# Mutations at the interface of a minibinder and an SMI1/KNR4 family protein

The target is an SMI1/KNR4 family protein from Gammaproteobacteria: MPQGIRVFAKEFLVENYDCSEYLSKYEGGYYDNEACLQLLLPISEVAIDTKHQHLVIGHAGSDGIEFCYRIHKPGVWVFYPIEFEFQMVAANIGQLIEGWCNGTIKV

The starting design is a 69-residue minibinder: QSPVERILEEYERKMREVMARQRSGEISFEEALDEAERVGEEAMRLLRENGADPAEALGPISASVALNQ

Computed backbone of the complex, before any changes:
Amino acid sequence: MPQGIRVFAKEFLVENYDCSEYLSKYEGGYYDNEACLQLLLPISEVAIDTKHQHLVIGHAGSDGIEFCYRIHKPGVWVFYPIEFEFQMVAANIGQLIEGWCNGTIKV
Amino acid sequence: QSPVERILEEYERKMREVMARQRSGEISFEEALDEAERVGEEAMRLLRENGADPAEALGPISASVALNQ
Repeated sequence: MPQGIRVFAKEFLVENYDCSEYLSKYEGGYYDNEACLQLLLPISEVAIDTKHQHLVIGHAGSDGIEFCYRIHKPGVWVFYPIEFEFQMVAANIGQLIEGWCNGTIKV
Repeated sequence: QSPVERILEEYERKMREVMARQRSGEISFEEALDEAERVGEEAMRLLRENGADPAEALGPISASVALNQ
């Protein structure tokens, strides 16, 4: 199914996902040079998955595993699409990046 | 107050109303998404009619949120 383009205020995203750190500090995303992976998407590429209501902000490289915020839930989460499961992996983006880079956060 | 400034103020007002209705439970998350889209599309139309670039006036996030099915 082709993606639709939708127009939303930044405030709408912050209200639903508490994602202001991502929107303010990671405009260009985050590229992990060691893994050759765009770990976090630029904010121009952010997406809402309306079926599961999460805000997709990044990818963990394979199997469609996503980094995301969940509606009205704290923290940064991983979505496992095969299992249809969410797992909180960090309190915030800074902790996600630190844990990913030092190997303490894995998917 | 310029026409562009009025358009942006009305956009912000309507968006706050959508969020308030969602928070109170009057409308669902999906209904709020649909209404927020309509509010944004109207703002973009009005901005263009008044010689403004919607991407500059509303910001980059306002123009690109994808739906997954």

The target site combines a strand running from Gly4 to Ala9, a helix from Lys10 to Tyr17, and a second strand around Ile48. The binder sets helices 1 and 2 against this surface and lays a short C-terminal strand alongside the target's strands.

All structures and binding effects described here come from computation, and none has been measured. Each round mutates the current lead, meaning the best design so far, and is judged against it.

## Helix 1 and the binder strand

Round 1 changes methionine 19 to asparagine and valine 65 to aspartate. Met19 rests against target Glu11, Phe12 and Glu15, while Val65 pairs its backbone with target Arg6 and contacts Phe8, Ala47 and Ile48. The pair is predicted to be severely damaging. No reliable pose emerges, plausibly because both mutations put polar groups on nonpolar surface, where a charged aspartate is especially costly to bury.

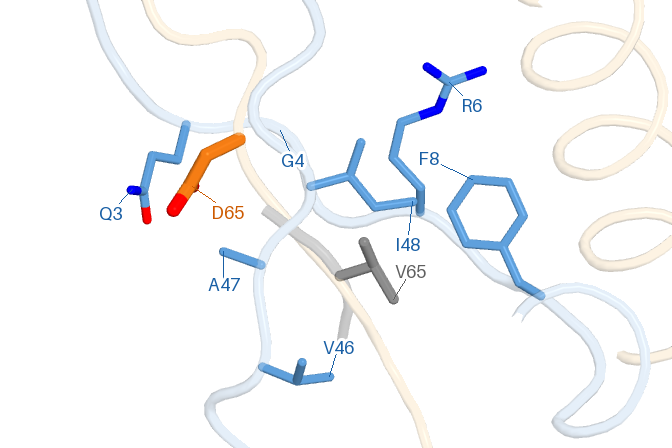
Valine 65 to aspartate, overlaid on the earlier pose near target Arg6, Phe8 and Ile48, with the old side chain gray, the new one orange and target residues blue. These views use one predicted model apiece and draw its polar contacts as dashes; the text counts only contacts that most of the models share.

Round 2 changes tyrosine 11 to valine, serine 62 to alanine and valine 65 to isoleucine. Tyr11 contacts target Ala9 and hydrogen-bonds to its backbone, Ser62 skims target Val7 through Lys10, and Val65 sits against target Phe8, Ala47 and Ile48. The variant ranks far better and becomes the current lead.

Ile65 keeps the backbone bond and now reaches target Leu13, Ile43 and Val46 as well as Phe8 and Ile48. Val11 makes no lasting contact, Ala62 stays peripheral, and binder Arg16 gains a salt bridge to target Glu11. Fuller occupation of a hydrophobic pocket by isoleucine is the likeliest explanation, although that mutation is not tested alone.

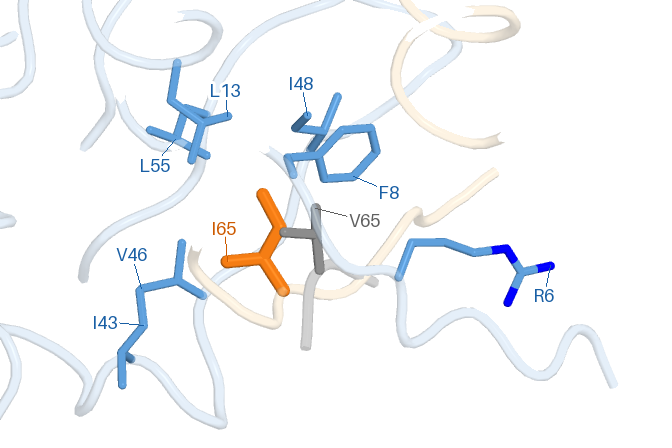
Valine 65 to isoleucine, among target Phe8, Leu13, Ile43, Val46 and Ile48.

Round 3 changes glutamine 22 to leucine, phenylalanine 29 to glutamine and alanine 63 to histidine. Gln22 hydrogen-bonds to target Asn16, and Phe29 lies against target Asn16, Gln53 and Ile71. Ala63 pairs with the backbone of target Phe8 and touches Ile43. The result is a much poorer predicted binder, with no dependable placement. Histidine may crowd the strand pairing, but losing the glutamine bond or the aromatic ring could also contribute.

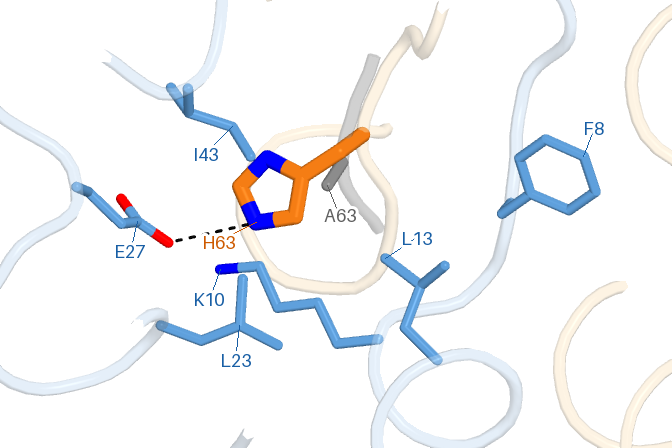
Alanine 63 to histidine, near target Phe8, Lys10, Leu13 and Ile43.

Round 4 changes alanine 63 to proline and isoleucine 65 to valine, at positions whose backbones pair with target Phe8 and Arg6, respectively. This is computed to be highly unfavorable, and the bound arrangement becomes uncertain. Valine gives up pocket filling but does allow docking in the starting design, so suspicion also falls on proline, which lacks the amide hydrogen used in strand pairing.

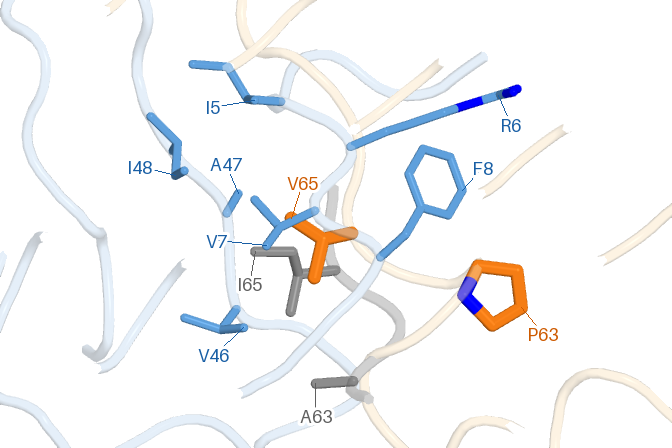
Isoleucine 65 to valine and alanine 63 to proline, beside target Arg6, Phe8 and Ile48.

Round 5 changes valine 11 to phenylalanine and arginine 16 to glutamine. Val11 has no consistent partner, and Arg16 forms a salt bridge with target Glu11. The combination is predicted to be advantageous, and both mutations pass into the current lead. Phe11 covers target Ala9, Gln16 hydrogen-bonds to target Glu11, and binder Phe29 regains a starting contact with target Tyr17. The ring probably spans a gap that valine cannot, while glutamine preserves a polar link; their separate shares are unknown.

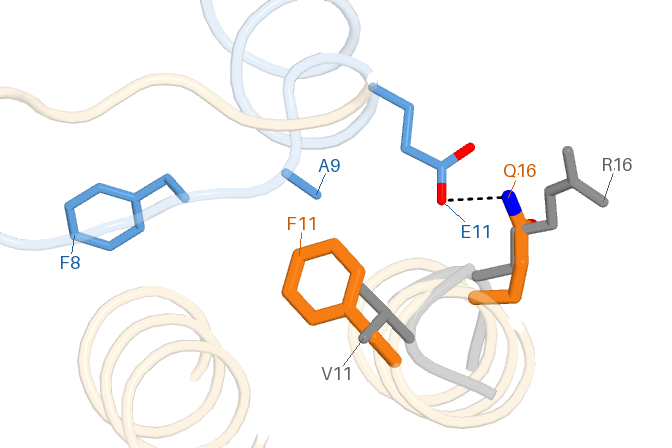
Arginine 16 to glutamine and valine 11 to phenylalanine, with target Phe8, Ala9 and Glu11.

## The binder loop and the surface around target Phe8

Round 6 changes phenylalanine 11 to leucine and proline 60 to tyrosine. Phe11 contacts target Ala9, whereas Pro60, in the loop before the binder strand, only grazes target Lys10. The design ranks far worse and cannot be placed with confidence. Proline may matter by shaping the approach to the strand, though the loss of the Phe11 ring is another possible cause.

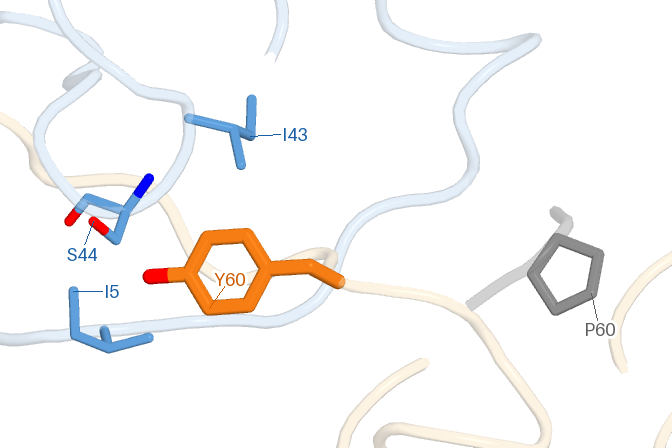
Proline 60 to tyrosine, overlaid on the earlier pose, with target Ile5, Ile43 and Ser44.

Round 7 changes alanine 36 to lysine and glutamine 69 to arginine. Ala36 in helix 2 nestles against target Phe8 and Phe12, and the terminal Gln69 brushes target Thr50 and Lys51. These mutations are predicted to be very damaging, leaving no trustworthy pose. A space that suits a methyl group between aromatic rings probably cannot accept a long, charged lysine.

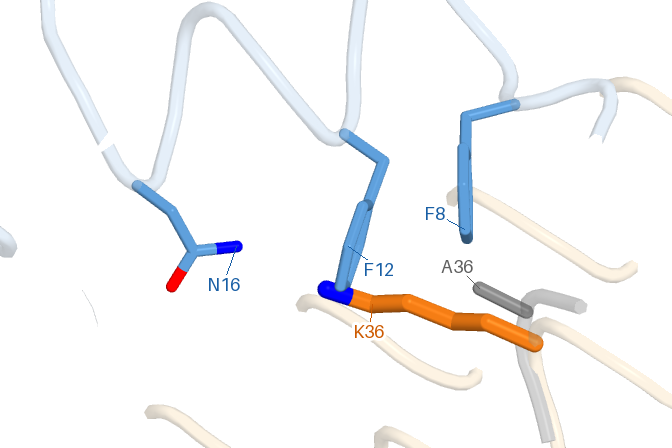
Alanine 36 to lysine, overlaid on the earlier pose, with target Phe8, Phe12 and Asn16.

Round 8 changes glutamine 16 to asparagine, isoleucine 61 to tyrosine and alanine 62 to glutamine. Gln16 bonds to target Glu11, Ile61 pairs with the backbone of target Lys10, and Ala62 lies loosely beside the target's first strand. The variant ranks much worse. Asn16 scarcely reaches Glu11, Tyr61 retains the backbone bond, and Gln62 presses on target Val7 and Phe8. Binder Leu33, Glu37 and Gly59 lose contacts with target Ile48, Phe8 and Lys10, respectively, suggesting that the added bulk disturbs the wider fit.

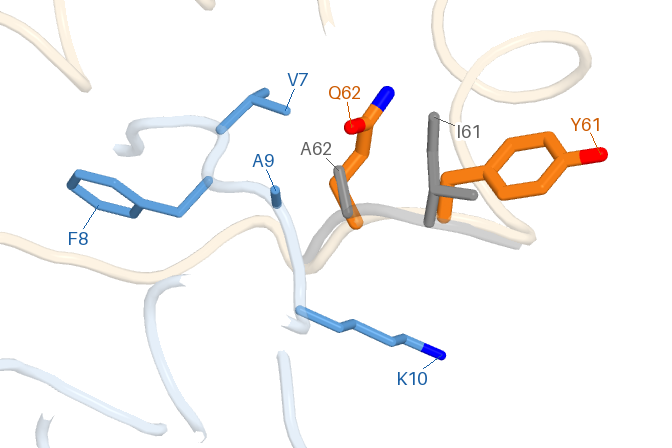
Alanine 62 to glutamine and isoleucine 61 to tyrosine, along target Val7 through Lys10.

## Helix 2 and the flanks of the strand

Round 9 changes phenylalanine 11 to tyrosine, phenylalanine 29 to threonine and isoleucine 61 to alanine. Phe11 meets target Ala9, Phe29 spans target Asn16, Tyr17, Gln53 and Ile71, and Ile61 pairs with target Lys10. The set is computed to be unfavorable. Tyr11 hydrogen-bonds to the Ala9 backbone and Ala61 keeps its pairing, but Thr29 touches only Ile71, and binder Leu33 leaves target Phe8 and Ile48. Threonine seems too small to seat this end of helix 2.

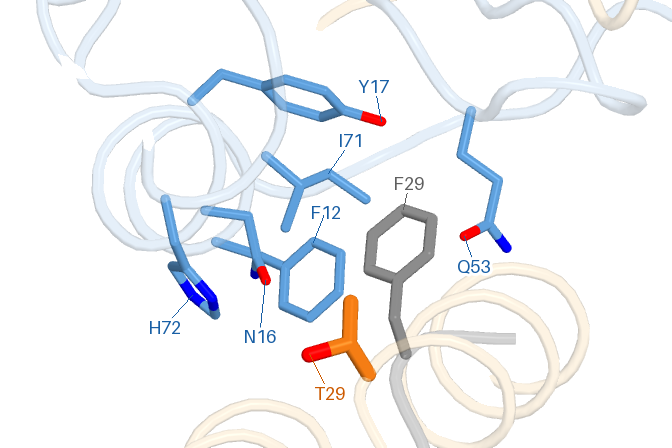
Phenylalanine 29 to threonine, near target Asn16, Tyr17, Gln53 and Ile71.

Round 10 changes leucine 33 to glutamine and leucine 58 to phenylalanine. Leu33 fits among target Phe8, Phe12 and Ile48, while Leu58 makes only glancing contact with target Val7. This gives a poorer predicted binder. Phe58 now rests on Val7, but Gln33 retains only Phe8, and binder Ile65 trades target Ile43 for Ala47. A polar amide in the hydrophobic cluster likely costs more than the new ring contributes.

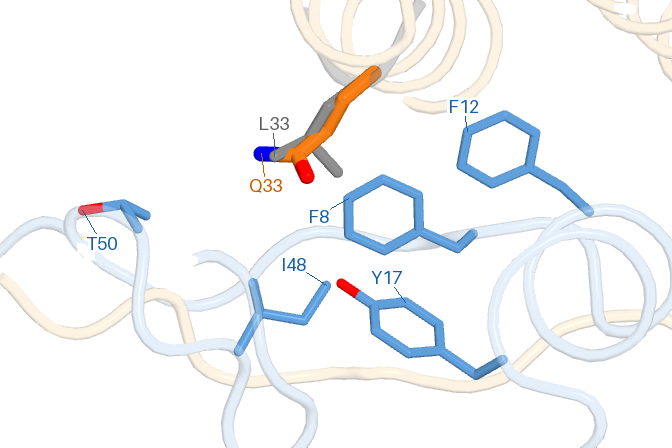
Leucine 33 to glutamine, with target Phe8, Phe12 and Ile48.

Round 11 changes phenylalanine 29 to glutamate and alanine 66 to leucine. Phe29 occupies the patch around target Tyr17 and Ile71, and Ala66 touches target Ala47 while pairing with the backbones of Val46 and Ile48. The predicted effect is strongly damaging. The binder adopts a different pose, with Glu29 at target Gln3 and Leu66 against target Arg6, Ala9, Lys10, Leu13 and Ile43. These new contacts probably reflect disruption of the original fit, which either mutation could cause.

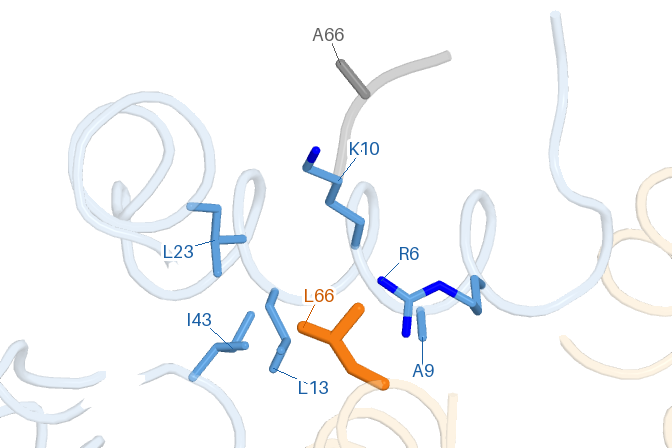
Alanine 66 to leucine, with the old binder overlaid on the new pose, near target Arg6, Leu13 and Ile43.

Round 12 changes glutamine 22 to leucine and serine 64 to leucine. Gln22 hydrogen-bonds to target Asn16, and Ser64 lightly contacts target Ile5, Arg6, Val7 and Ile43. Together they rank far worse. Leu64 settles on Ile5 and Val7, but Leu22 cannot make the hydrogen bond. Binder Ala36 also parts from target Phe12, and binder Glu37 from target Phe8. Extra packing beside the strand apparently does not offset the poorer seating of the helices.

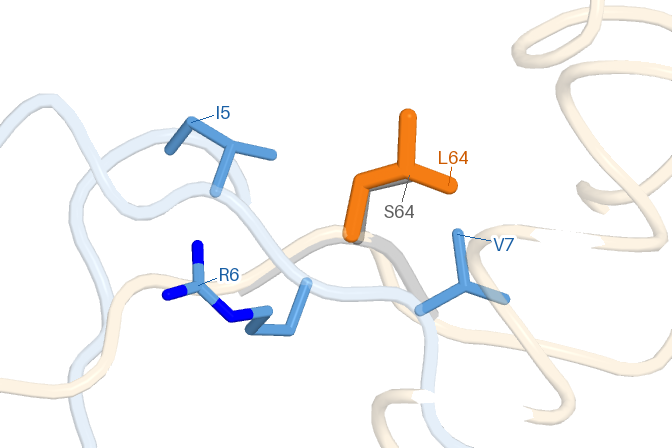
Serine 64 to leucine, beside target Ile5, Arg6 and Val7.

Round 13 combines phenylalanine 29 to glutamine with serine 64 to leucine. Phe29 contacts target Asn16, Tyr17, Gln53 and Ile71, and Ser64 skirts the target's first strand. The variant ranks worse. Leu64 again meets target Ile5 and Val7, while Gln29 contacts only target Ile71 and His72. As with threonine, loss of the ring's broad coverage is a plausible cause, although a cost from Leu64 cannot be excluded.

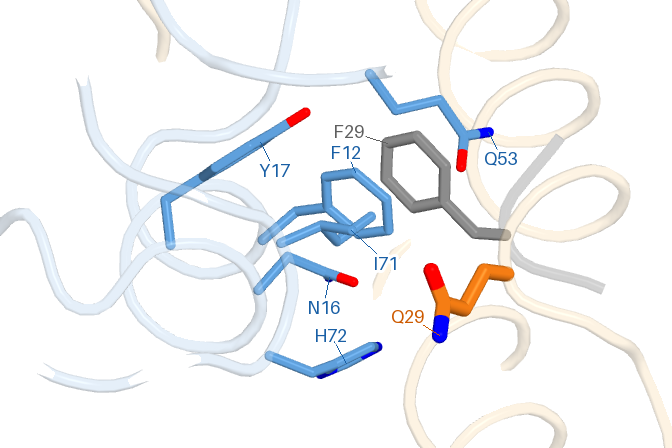
Phenylalanine 29 to glutamine, near target Asn16, Tyr17, Ile71 and His72.

## The surfaces around target Arg6, Phe12 and Thr50

Round 14 changes glycine 40 to isoleucine, glutamate 41 to phenylalanine and glutamine 69 to tyrosine. Glu41 forms a salt bridge with target Arg6, Gly40 just reaches target Val7, and Gln69 brushes target Thr50 and Lys51. The outcome is computed to be unfavorable. Ile40 and Phe41 cover Val7 and Tyr69 lies on Thr50, but the Glu41 bridge disappears, with binder Asp34 forming one instead. Binder Phe11 loses target Ala9, and binder Phe29 loses target Asn16 and Tyr17, so the larger residues may be displacing the helices.

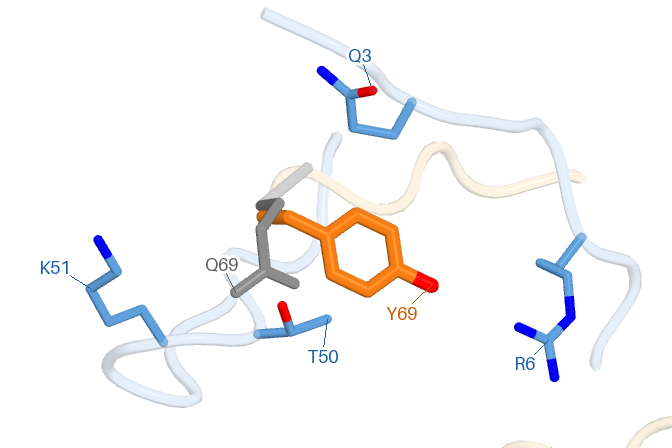
Glutamine 69 to tyrosine, with target Gln3, Arg6, Thr50 and Lys51.

Round 15 changes glutamine 22 to asparagine, glutamate 30 to histidine and alanine 32 to isoleucine. Gln22 bonds to target Asn16, Glu30 grazes target Gln53, and Ala32 abuts target Phe12. The design is a far poorer predicted binder. Asn22 loses the hydrogen bond, His30 meets target Thr50, and Ile32 stays on Phe12. Binder Ala36 loses that ring, however, and binder Phe29 shifts from target Asn16 and Tyr17 toward Thr50. Isoleucine may wedge helix 2 away while the shorter amide falls short of its partner.

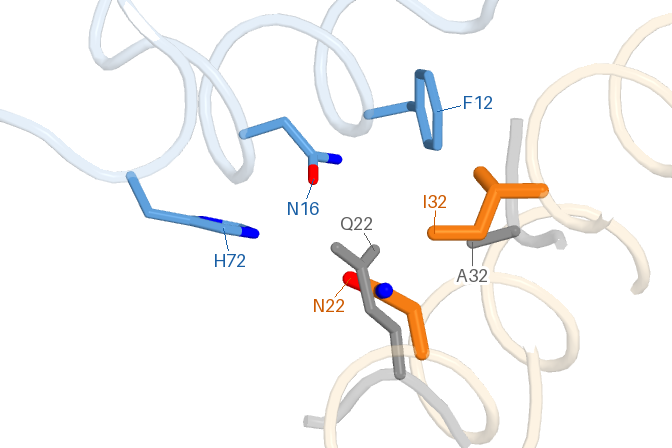
Glutamine 22 to asparagine and alanine 32 to isoleucine, near target Phe12, Asn16 and His72.

Round 16 changes glutamate 37 to arginine, leucine 58 to valine and leucine 67 to phenylalanine. Glu37 forms a salt bridge with target Arg6 and touches Phe8, and Leu58 skims target Val7. Leu67 pairs with the backbone of target Gly4 and contacts Arg6, Phe8, Ile48 and Thr50. The mutations are predicted to be heavily damaging. Arg37 puts positive charge beside Arg6, Phe67 loses Gly4 and Ile48, and Val58 remains marginal. Charge repulsion and weakened strand pairing are both likely contributors.

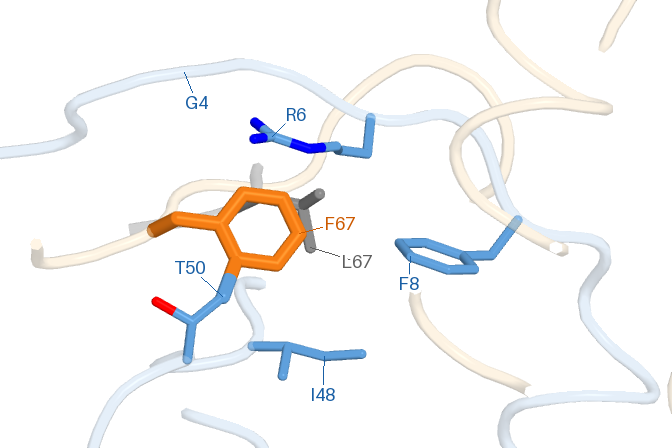
Leucine 67 to phenylalanine, among target Gly4, Arg6, Phe8, Ile48 and Thr50.

## The whole interface

The best design is the lead from round 5, which ranks far better than the start and has a confidently predicted interface. Its net mutations are tyrosine 11 to phenylalanine, arginine 16 to glutamine, serine 62 to alanine and valine 65 to isoleucine.

Its sequence is: QSPVERILEEFERKMQEVMARQRSGEISFEEALDEAERVGEEAMRLLRENGADPAEALGPIAASIALNQ

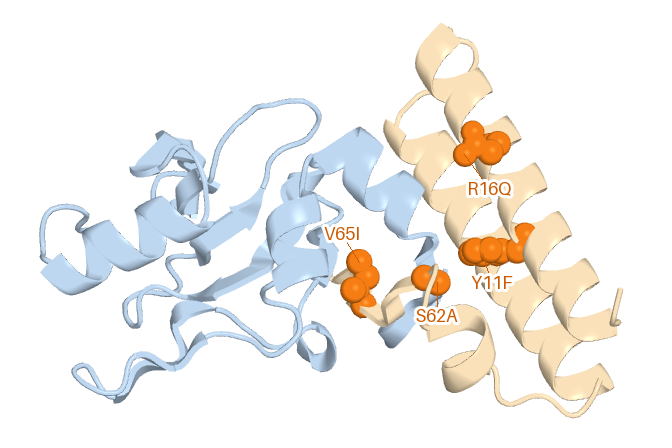
The final complex, with the target pale blue, the binder pale orange and side chains that differ from the start as orange spheres.

The predictions favor a binder whose residues 61 to 68 pair with the target's backbone while hydrophobic side chains surround target Phe8, Phe12 and Ile48. On the binder, this means isoleucine at 65, leucines at 33 and 67, methionines at 15 and 19, and phenylalanines at 11 and 29. Small residues are favored at 32, 36, 62, 63 and 66, with proline retained at 60. Around this core, binder Gln16 and Gln22 reach target Glu11 and Asn16, binder Glu37 and Glu41 complement target Arg6, and binder Arg23 pairs with target Glu15.

The predictions disfavor polar or charged groups in the hydrophobic cluster, proline within the strand, shortened amides at binder positions 16 and 22, and positive charge beside target Arg6. They also disfavor added bulk that gains peripheral contacts at the expense of established ones. Because every round combines mutations, these preferences for individual positions remain inferences.